# Side-chain swaps in a minibinder against a SnoaL-like domain-containing protein

The target is a SnoaL-like domain-containing protein from Rhodobacterales.

Target sequence: MVQLIATQGVLMEGLVEIGRSFVQAMRERRGIASVDEMYAENAQSIEAVVPPVRQFRVTKGREAIKGKREDWLATHELQELDVDGPYVHPPNRFGVRFRAEVTQKATGERMTLREIAIYSVSEGKIVLEEFFMLPK

Starting binder sequence: MKEELLKYVDYWIKKAKKKGKKSDKMVYFIEIVKYAIENPTPDSSIENLMEFLFELAEELKKELEQ

Predicted starting complex, target first:
């Protein structure tokens, strides 16, 4: 009991620090570098879209997650990014809210993206990211 | 405004749980955002979280009414 309580306290301090470092990296537009630095090699990414589409896409592995972000940035310009958090949820998760103004490069079409992401942490690394994107 | 929003959200979460949860990912995200509002930190934007929570609850309502 006592040892489990002390271990939980150490995990909470590390979780807050990881979340703050992640938010800082996003605000500084270091999203690609943060994958190399902060994600476990076998991390998974799960995208969930609000109806009418209920499918979710699972991307397995740190390199595949990084490639997905690189591909997205190759076709989209991030005009503005507002990042809120971390919103720590014990024992091992934190949330981040994103609001982004984005331009699709091929068409010039501008859109606003709004989402919350939940990150699960194990052994000091992100092992799972889960996205929920609001319509509009 | 905060208290009214949380009562609204609790109502729809309760209805979702009674229905056996066609929308368990939505409930999961709603509960995490609700926790963040109830346990604010200097890193939190309460206004942004409340706006987001309301929109999540509205989407859950649409799911349950269909």
């Amino acid at each position: 009991m006592v040892q489990l309580i002390a271990t939980q306290g150490v995990l909470m301090e590390g979780l807050v620090e990881i979340g703050r470092s992640f938010v800082q990296a996003m605000r500084e537009r270091r999203g690609i570098a943060s994958v190399d630095e902060m994600y476990a090699e076998n991390a998974q990414s799960i995208e969930a879209v609000v109806p009418p589409v209920r499918q979710f896409r699972v991307t397995k592995g740190r390199e595949a997650i990084k490639g997905k972000r690189e591909d997205w940035l190759a076709t989209h310009e991030l005009q503005e990014l507002d990042v809120d958090g971390p919103y720590v949820h014990p024992p091992n998760r934190f949330g981040v809210r994103f609001r982004a103004e984005v331009t699709q490069k091929a068409t010039g079409e501008r859109m606003t993206l709004r989402e919350i992401a939940i990150y699960s942490v194990s052994e000091g690394k992100i092992v799972l990211e889960e996205f929920f994107m609001l319509p509009k | 405004m905060k208290e009214e929003l949380l009562k609204y959200v609790d109502y729809w979460i309760k209805k979702a749980k009674k229905k056996g949860k066609k929308s368990d990912k939505m409930v999961y995200f709603i509960e995490i955002v609700k926790y963040a509002i109830e346990n604010p930190t200097p890193d939190s934007s309460i206004e942004n979280l409340m706006e987001f929570l309301f929109e999540l609850a509205e989407e859950l309502k649409k799911e349950l009414e269909q």

All structures and effects on binding described here are computed, reflecting a model's assessment of the interface rather than any measurement.

## 1. Ala36Asn and Ser44Val

Swapping Ala36Asn in helix 2 and Ser44Val in the following loop is predicted to be beneficial. Both binder positions keep their contact with target Tyr87, but Asn36 adds a hydrogen bond to the backbone of target Val88, and the more hydrophobic Val44 also meets target Gly85. Either could help, and the whole pose shifts, so the credit cannot be divided. This design becomes the template, the best so far, on which further swaps are made.

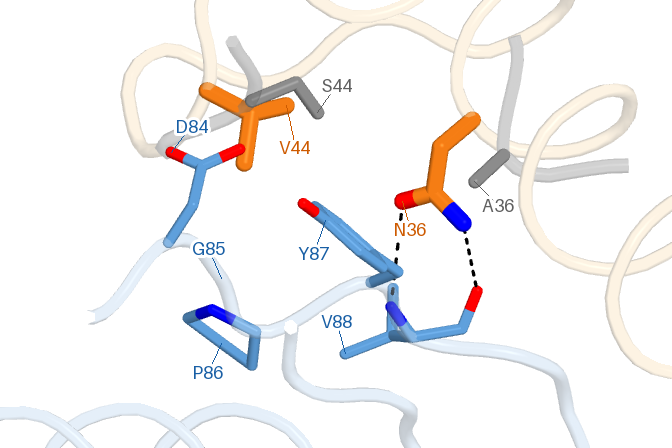
Ala36Asn and Ser44Val beside target Gly85, Tyr87 and Val88, with old side chains in gray, new ones in orange and target residues in blue. Only one of the repeated predictions is pictured each time, with dashes for its possible hydrogen bonds; a bond that most other predictions lack is treated as absent in the text.

## 2. Leu49Tyr

Leu49Tyr, in helix 3, is predicted to be deleterious. Either side chain rests against target Tyr87, but with tyrosine present, binder Phe29 loses that ring and binder Val33 gains it. The bulkier residue may disturb the packing around Tyr87, and the template keeps leucine.

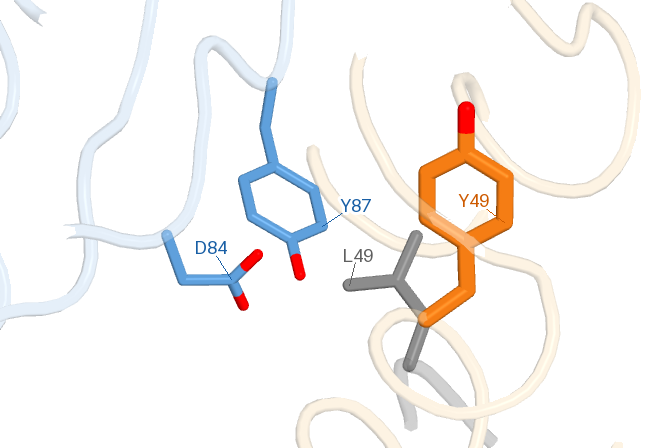
Leu49Tyr with target Asp84 and Tyr87.

## 3. Val44Phe and Leu49Lys

A deleterious effect is predicted for Val44Phe with Leu49Lys. Both still touch target Tyr87, and Lys49 gains a salt bridge to target Asp84. However, Phe44 gives up target Gly85, and binder Asp43 no longer packs against target Arg20 and Pro86. The new charge pair apparently cannot make up for a poorer fit of the loop, and neither swap is kept.

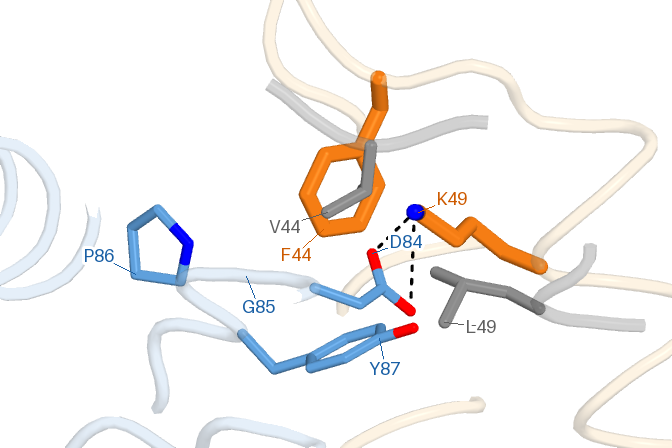
Val44Phe and Leu49Lys near target Asp84, Gly85 and Tyr87.

## 4. Phe29Ser and Phe52Gln

Phe29Ser in helix 2, together with Phe52Gln in helix 3, is predicted to be strongly deleterious. In the template, Phe29 covers target Tyr87, Gly95, Ile116 and Ile118, while Phe52 lies on target Arg97, Ile116 and Leu134. Serine only grazes the surface, and glutamine retains just Arg97. Replacing both rings with polar groups probably leaves this hydrophobic patch poorly covered, so the template stands.

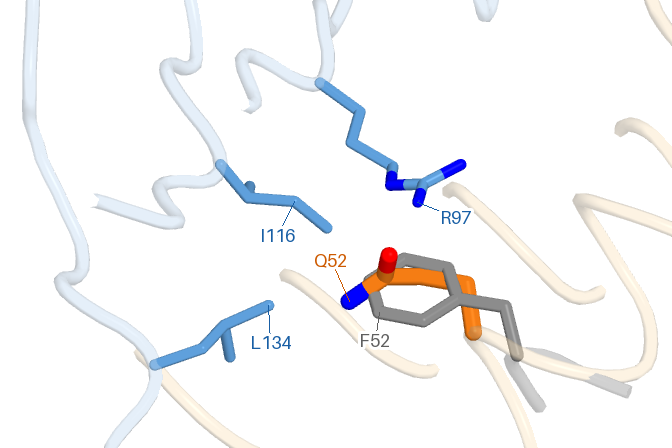
Phe52Gln with target Arg97, Ile116 and Leu134.

## 5. Tyr35Met

The prediction for Tyr35Met, in helix 2, is deleterious. Tyrosine packs against target His89 and Pro90, whereas methionine reaches only the proline. A flat ring may suit the histidine better than a flexible chain does. The swap is dropped, despite new polar contacts from helix 3 to target Asp84 and Arg97.

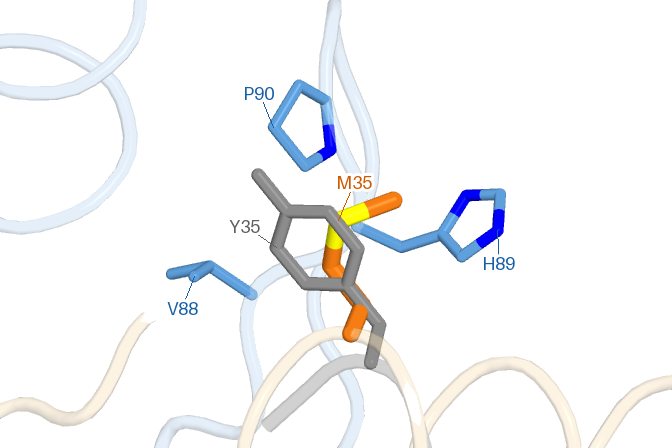
Tyr35Met beside target Val88, His89 and Pro90.

## 6. Asp43Glu and Phe52Gln

Combining the loop swap Asp43Glu with Phe52Gln is predicted to be strongly deleterious. Glu43 extends to target Val16 but lacks the salt bridge that aspartate makes with target Arg20. Gln52 hydrogen-bonds to target Asp84 and Arg97 while abandoning Ile116 and Leu134. Phe52Gln is shared with step 4, which casts suspicion on it without isolating it. The template is unchanged.

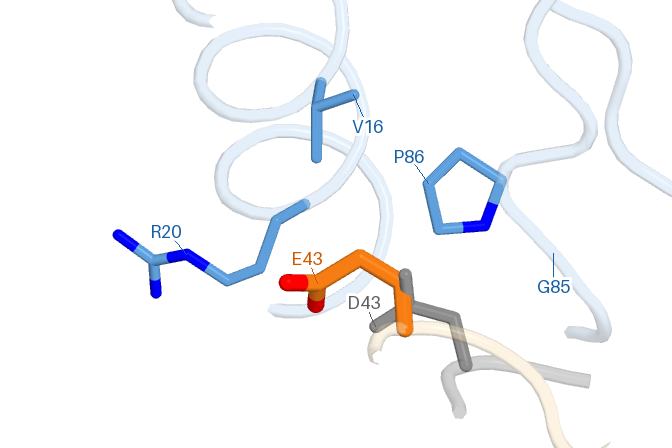
Asp43Glu near target Val16, Arg20 and Pro86.

## 7. Glu55Gln

Glu55Gln, in helix 3, is predicted to be neutral. Both residues merely brush target Arg97, so the charge seems to matter little in this pose. Without a gain, the swap is not adopted.

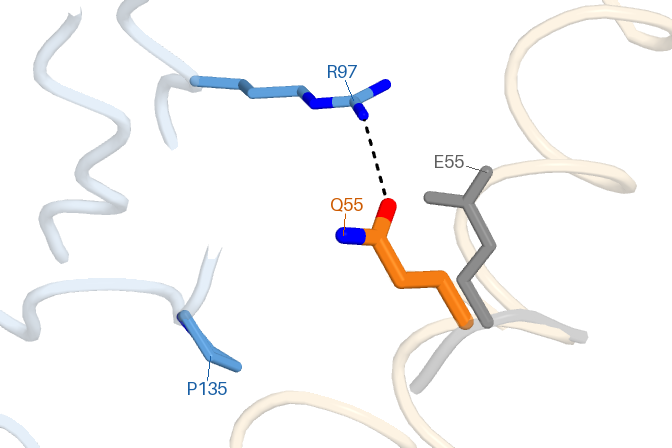
Glu55Gln with target Arg97 and Pro135.

## 8. Phe29Ala

A neutral effect is predicted for Phe29Ala. Alanine keeps target Ile116 but loses Tyr87, Gly95 and Ile118, and the contacts do not explain why this costs so little. The ring's dispensability points further toward position 52 in step 4, although serine need not behave like alanine. Phe29 stays in the template.

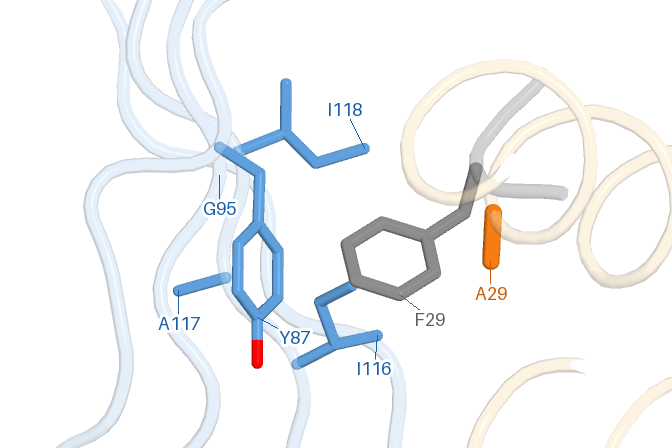
Phe29Ala facing target Tyr87, Gly95, Ile116 and Ile118.

## 9. Val9Leu and Tyr35Phe

Val9Leu in helix 1, paired with Tyr35Phe, is predicted to be deleterious. Position 9 has no lasting contact with the target in either form, and Phe35 meets target His89 and Pro90 just as tyrosine does. The contacts therefore offer no explanation, and the pair is discarded.

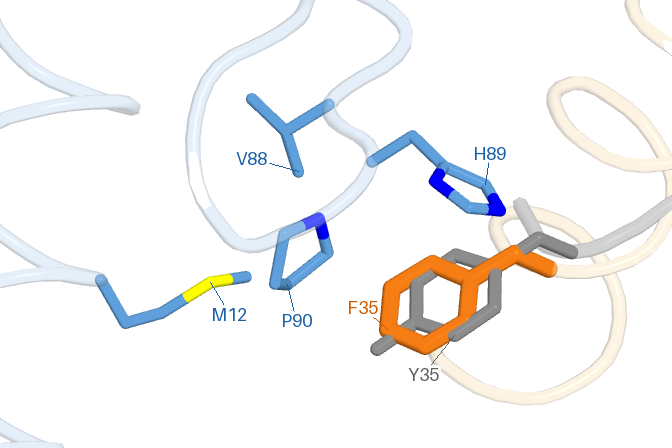
Tyr35Phe with target Met12, Val88, His89 and Pro90.

## 10. Tyr35His

Tyr35His comes out as neutral in the prediction. Histidine preserves the packing against target His89 and Pro90 and adds Val88. Set beside methionine, this suggests that the site prefers a ring but does not need tyrosine specifically. The template remains as it is.

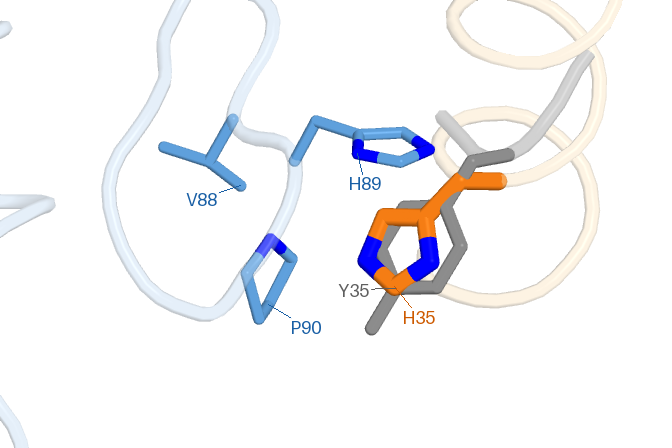
Tyr35His against target Val88, His89 and Pro90.

## 11. Asp43Glu and Phe52Tyr

Asp43Glu with Phe52Tyr is predicted to be deleterious. This time Glu43 keeps the salt bridge to target Arg20, and Tyr52 holds target Arg97 and Leu134 but loses Ile116. The setback is smaller than in step 6, consistent with a ring at position 52 retaining more hydrophobic contact than glutamine. Neither swap is carried forward.

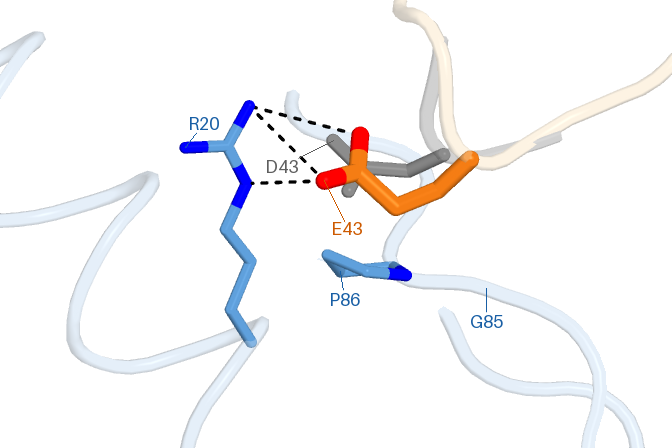
Asp43Glu beside target Arg20, Gly85 and Pro86.

## 12. Ile32Lys and Asn36Tyr

For Ile32Lys and Asn36Tyr, both in helix 2, the predicted effect is strongly deleterious. In the template, Ile32 sits among target Tyr87, His89 and Ile118, and Asn36 bonds to the backbone of target Val88. The variant cannot be placed on the target with confidence, so its contacts are unknown. A buried charge or an oversized ring could each be responsible, and both swaps are rejected.

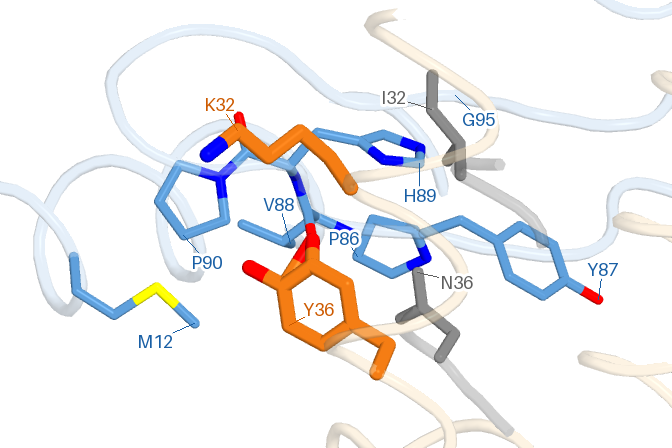
Ile32Lys and Asn36Tyr near target Tyr87, Val88 and His89.

## 13. Lys25Leu

Lys25Leu, in helix 2, is predicted to be neutral. Leucine forfeits the salt bridge to target Glu130, keeps target Phe132 and picks up Ile118. The added hydrophobic contact may offset the lost charge pair. The swap is not retained.

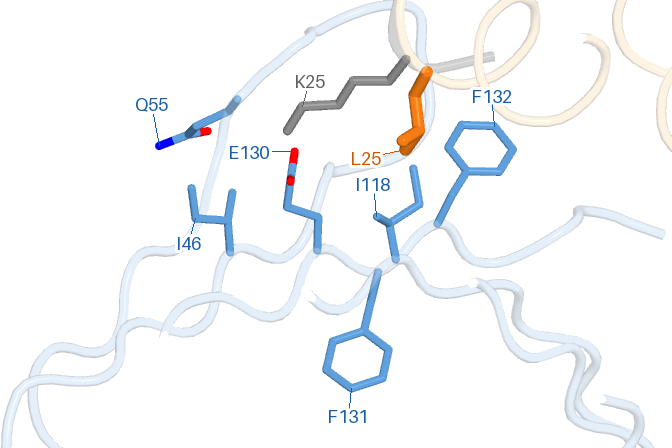
Lys25Leu with target Ile118, Glu130 and Phe132.

## 14. Lys25Tyr

The prediction is neutral for Lys25Tyr too. Tyrosine touches only target Phe132, so the lysine's salt bridge to target Glu130 appears expendable even without a new partner. The template is again unchanged.

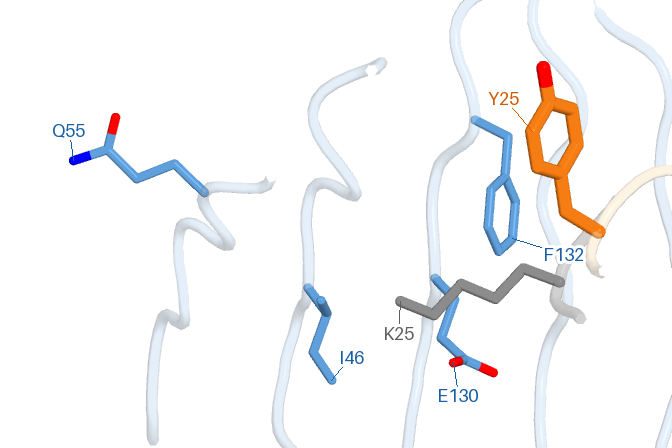
Lys25Tyr near target Glu130 and Phe132.

## 15. Tyr28Phe

Tyr28Phe, in helix 2, is predicted to be neutral. Phenylalanine keeps the contacts with target Arg93 and Ile118 and adds His89. The hydroxyl seems to contribute little here, but removing it brings no advantage, and the swap is set aside.

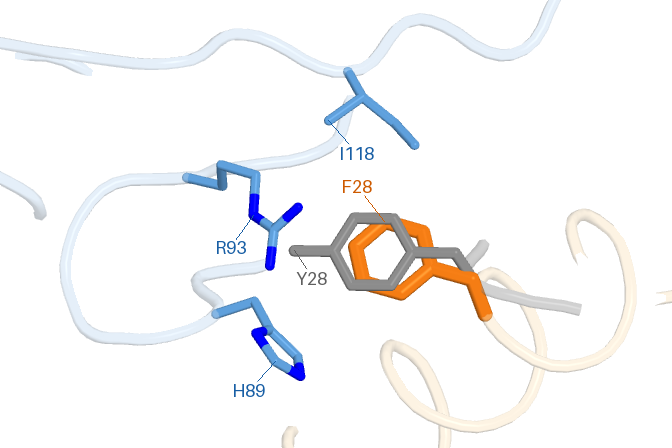
Tyr28Phe with target His89, Arg93 and Ile118.

## 16. Lys25Ile and Tyr35Phe

Together, Lys25Ile and Tyr35Phe are predicted to be beneficial. Ile25 stays on target Phe132 without the salt bridge to Glu130, while Phe35 adds target Met12 and Val88 to His89 and Pro90. More hydrophobic packing is a plausible cause, but neither swap is tested alone. Tyr35Phe also appears in step 9, so its effect may depend on its partner, or the partners may drive both results. This design becomes the template.

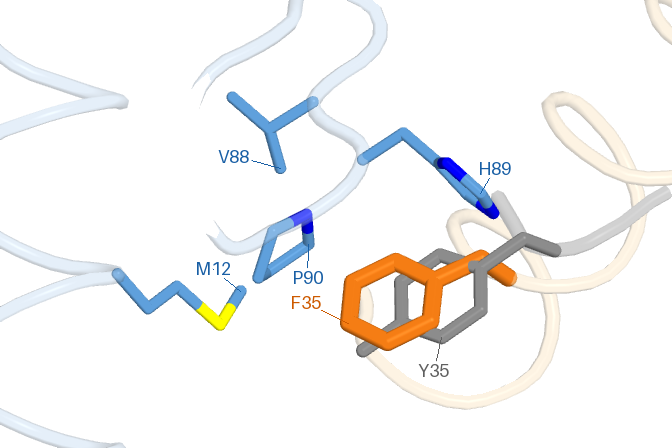
Tyr35Phe among target Met12, Val88, His89 and Pro90.

## 17. Tyr28Arg

A beneficial effect is predicted for Tyr28Arg. In the new template, tyrosine hydrogen-bonds to target Arg93 and packs against Ile118. Arginine keeps Ile118 and forms a salt bridge with target Glu130, the acid formerly paired with binder Lys25. Binder Ile25 also spreads onto target Ile118, Glu130 and Phe131. These gains apparently outweigh the like charge of nearby Arg93, and the swap is kept.

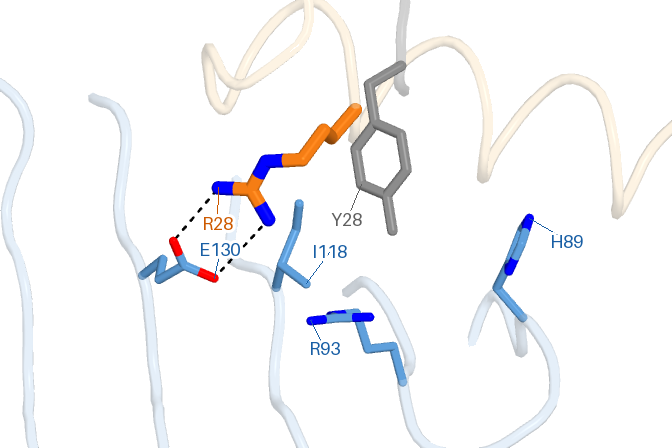
Tyr28Arg with target Arg93, Ile118 and Glu130.

## The final design

The best design overall carries Lys25Ile, Tyr28Arg, Tyr35Phe, Ala36Asn and Ser44Val. Its interface is modelled with confidence and is predicted to be far better than the starting one.

Final binder sequence: MKEELLKYVDYWIKKAKKKGKKSDIMVRFIEIVKFNIENPTPDVSIENLMEFLFELAEELKKELEQ

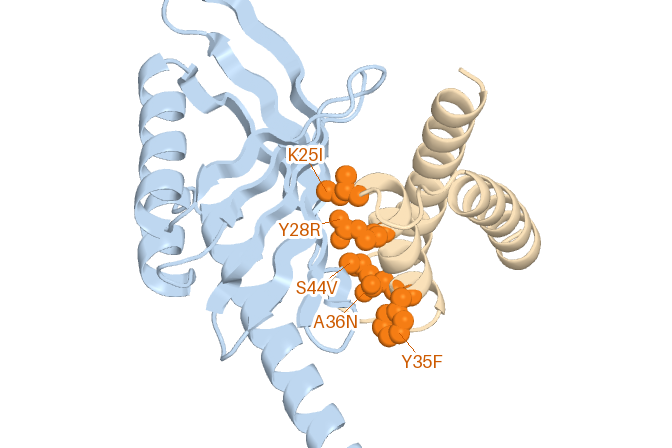
The final complex, with the target in pale blue, the binder in pale orange and side chains that differ from the start as orange spheres.

## What the target favors

The predictions favor hydrophobic cover of the target's strands by binder helices 2 and 3. That means Ile32 among target Tyr87, His89 and Ile118, Phe52 over target Ile116 and Leu134, and modest aliphatic side chains at binder positions 44 and 49 against target Tyr87. A ring suits position 35, beside target His89 and Pro90. Position 25 accepts varied side chains against target Phe132, with isoleucine in the best design, and Phe29 tolerates alanine despite its broad contact.

The favored polar contacts run from binder Arg28 to target Glu130, from binder Asn36 to the backbone of target Val88, and from binder Asp43 to target Arg20. Only the first arises from a swap tested alone.

The predictions disfavor methionine at binder position 35 and tyrosine at 49. On the less certain evidence of paired swaps, they also argue against a polar residue at 52, lysine at 32 with tyrosine at 36, and phenylalanine at 44 with lysine at 49. Several of these variants gain hydrogen bonds or salt bridges, which seem a poor exchange for close hydrophobic packing on this surface.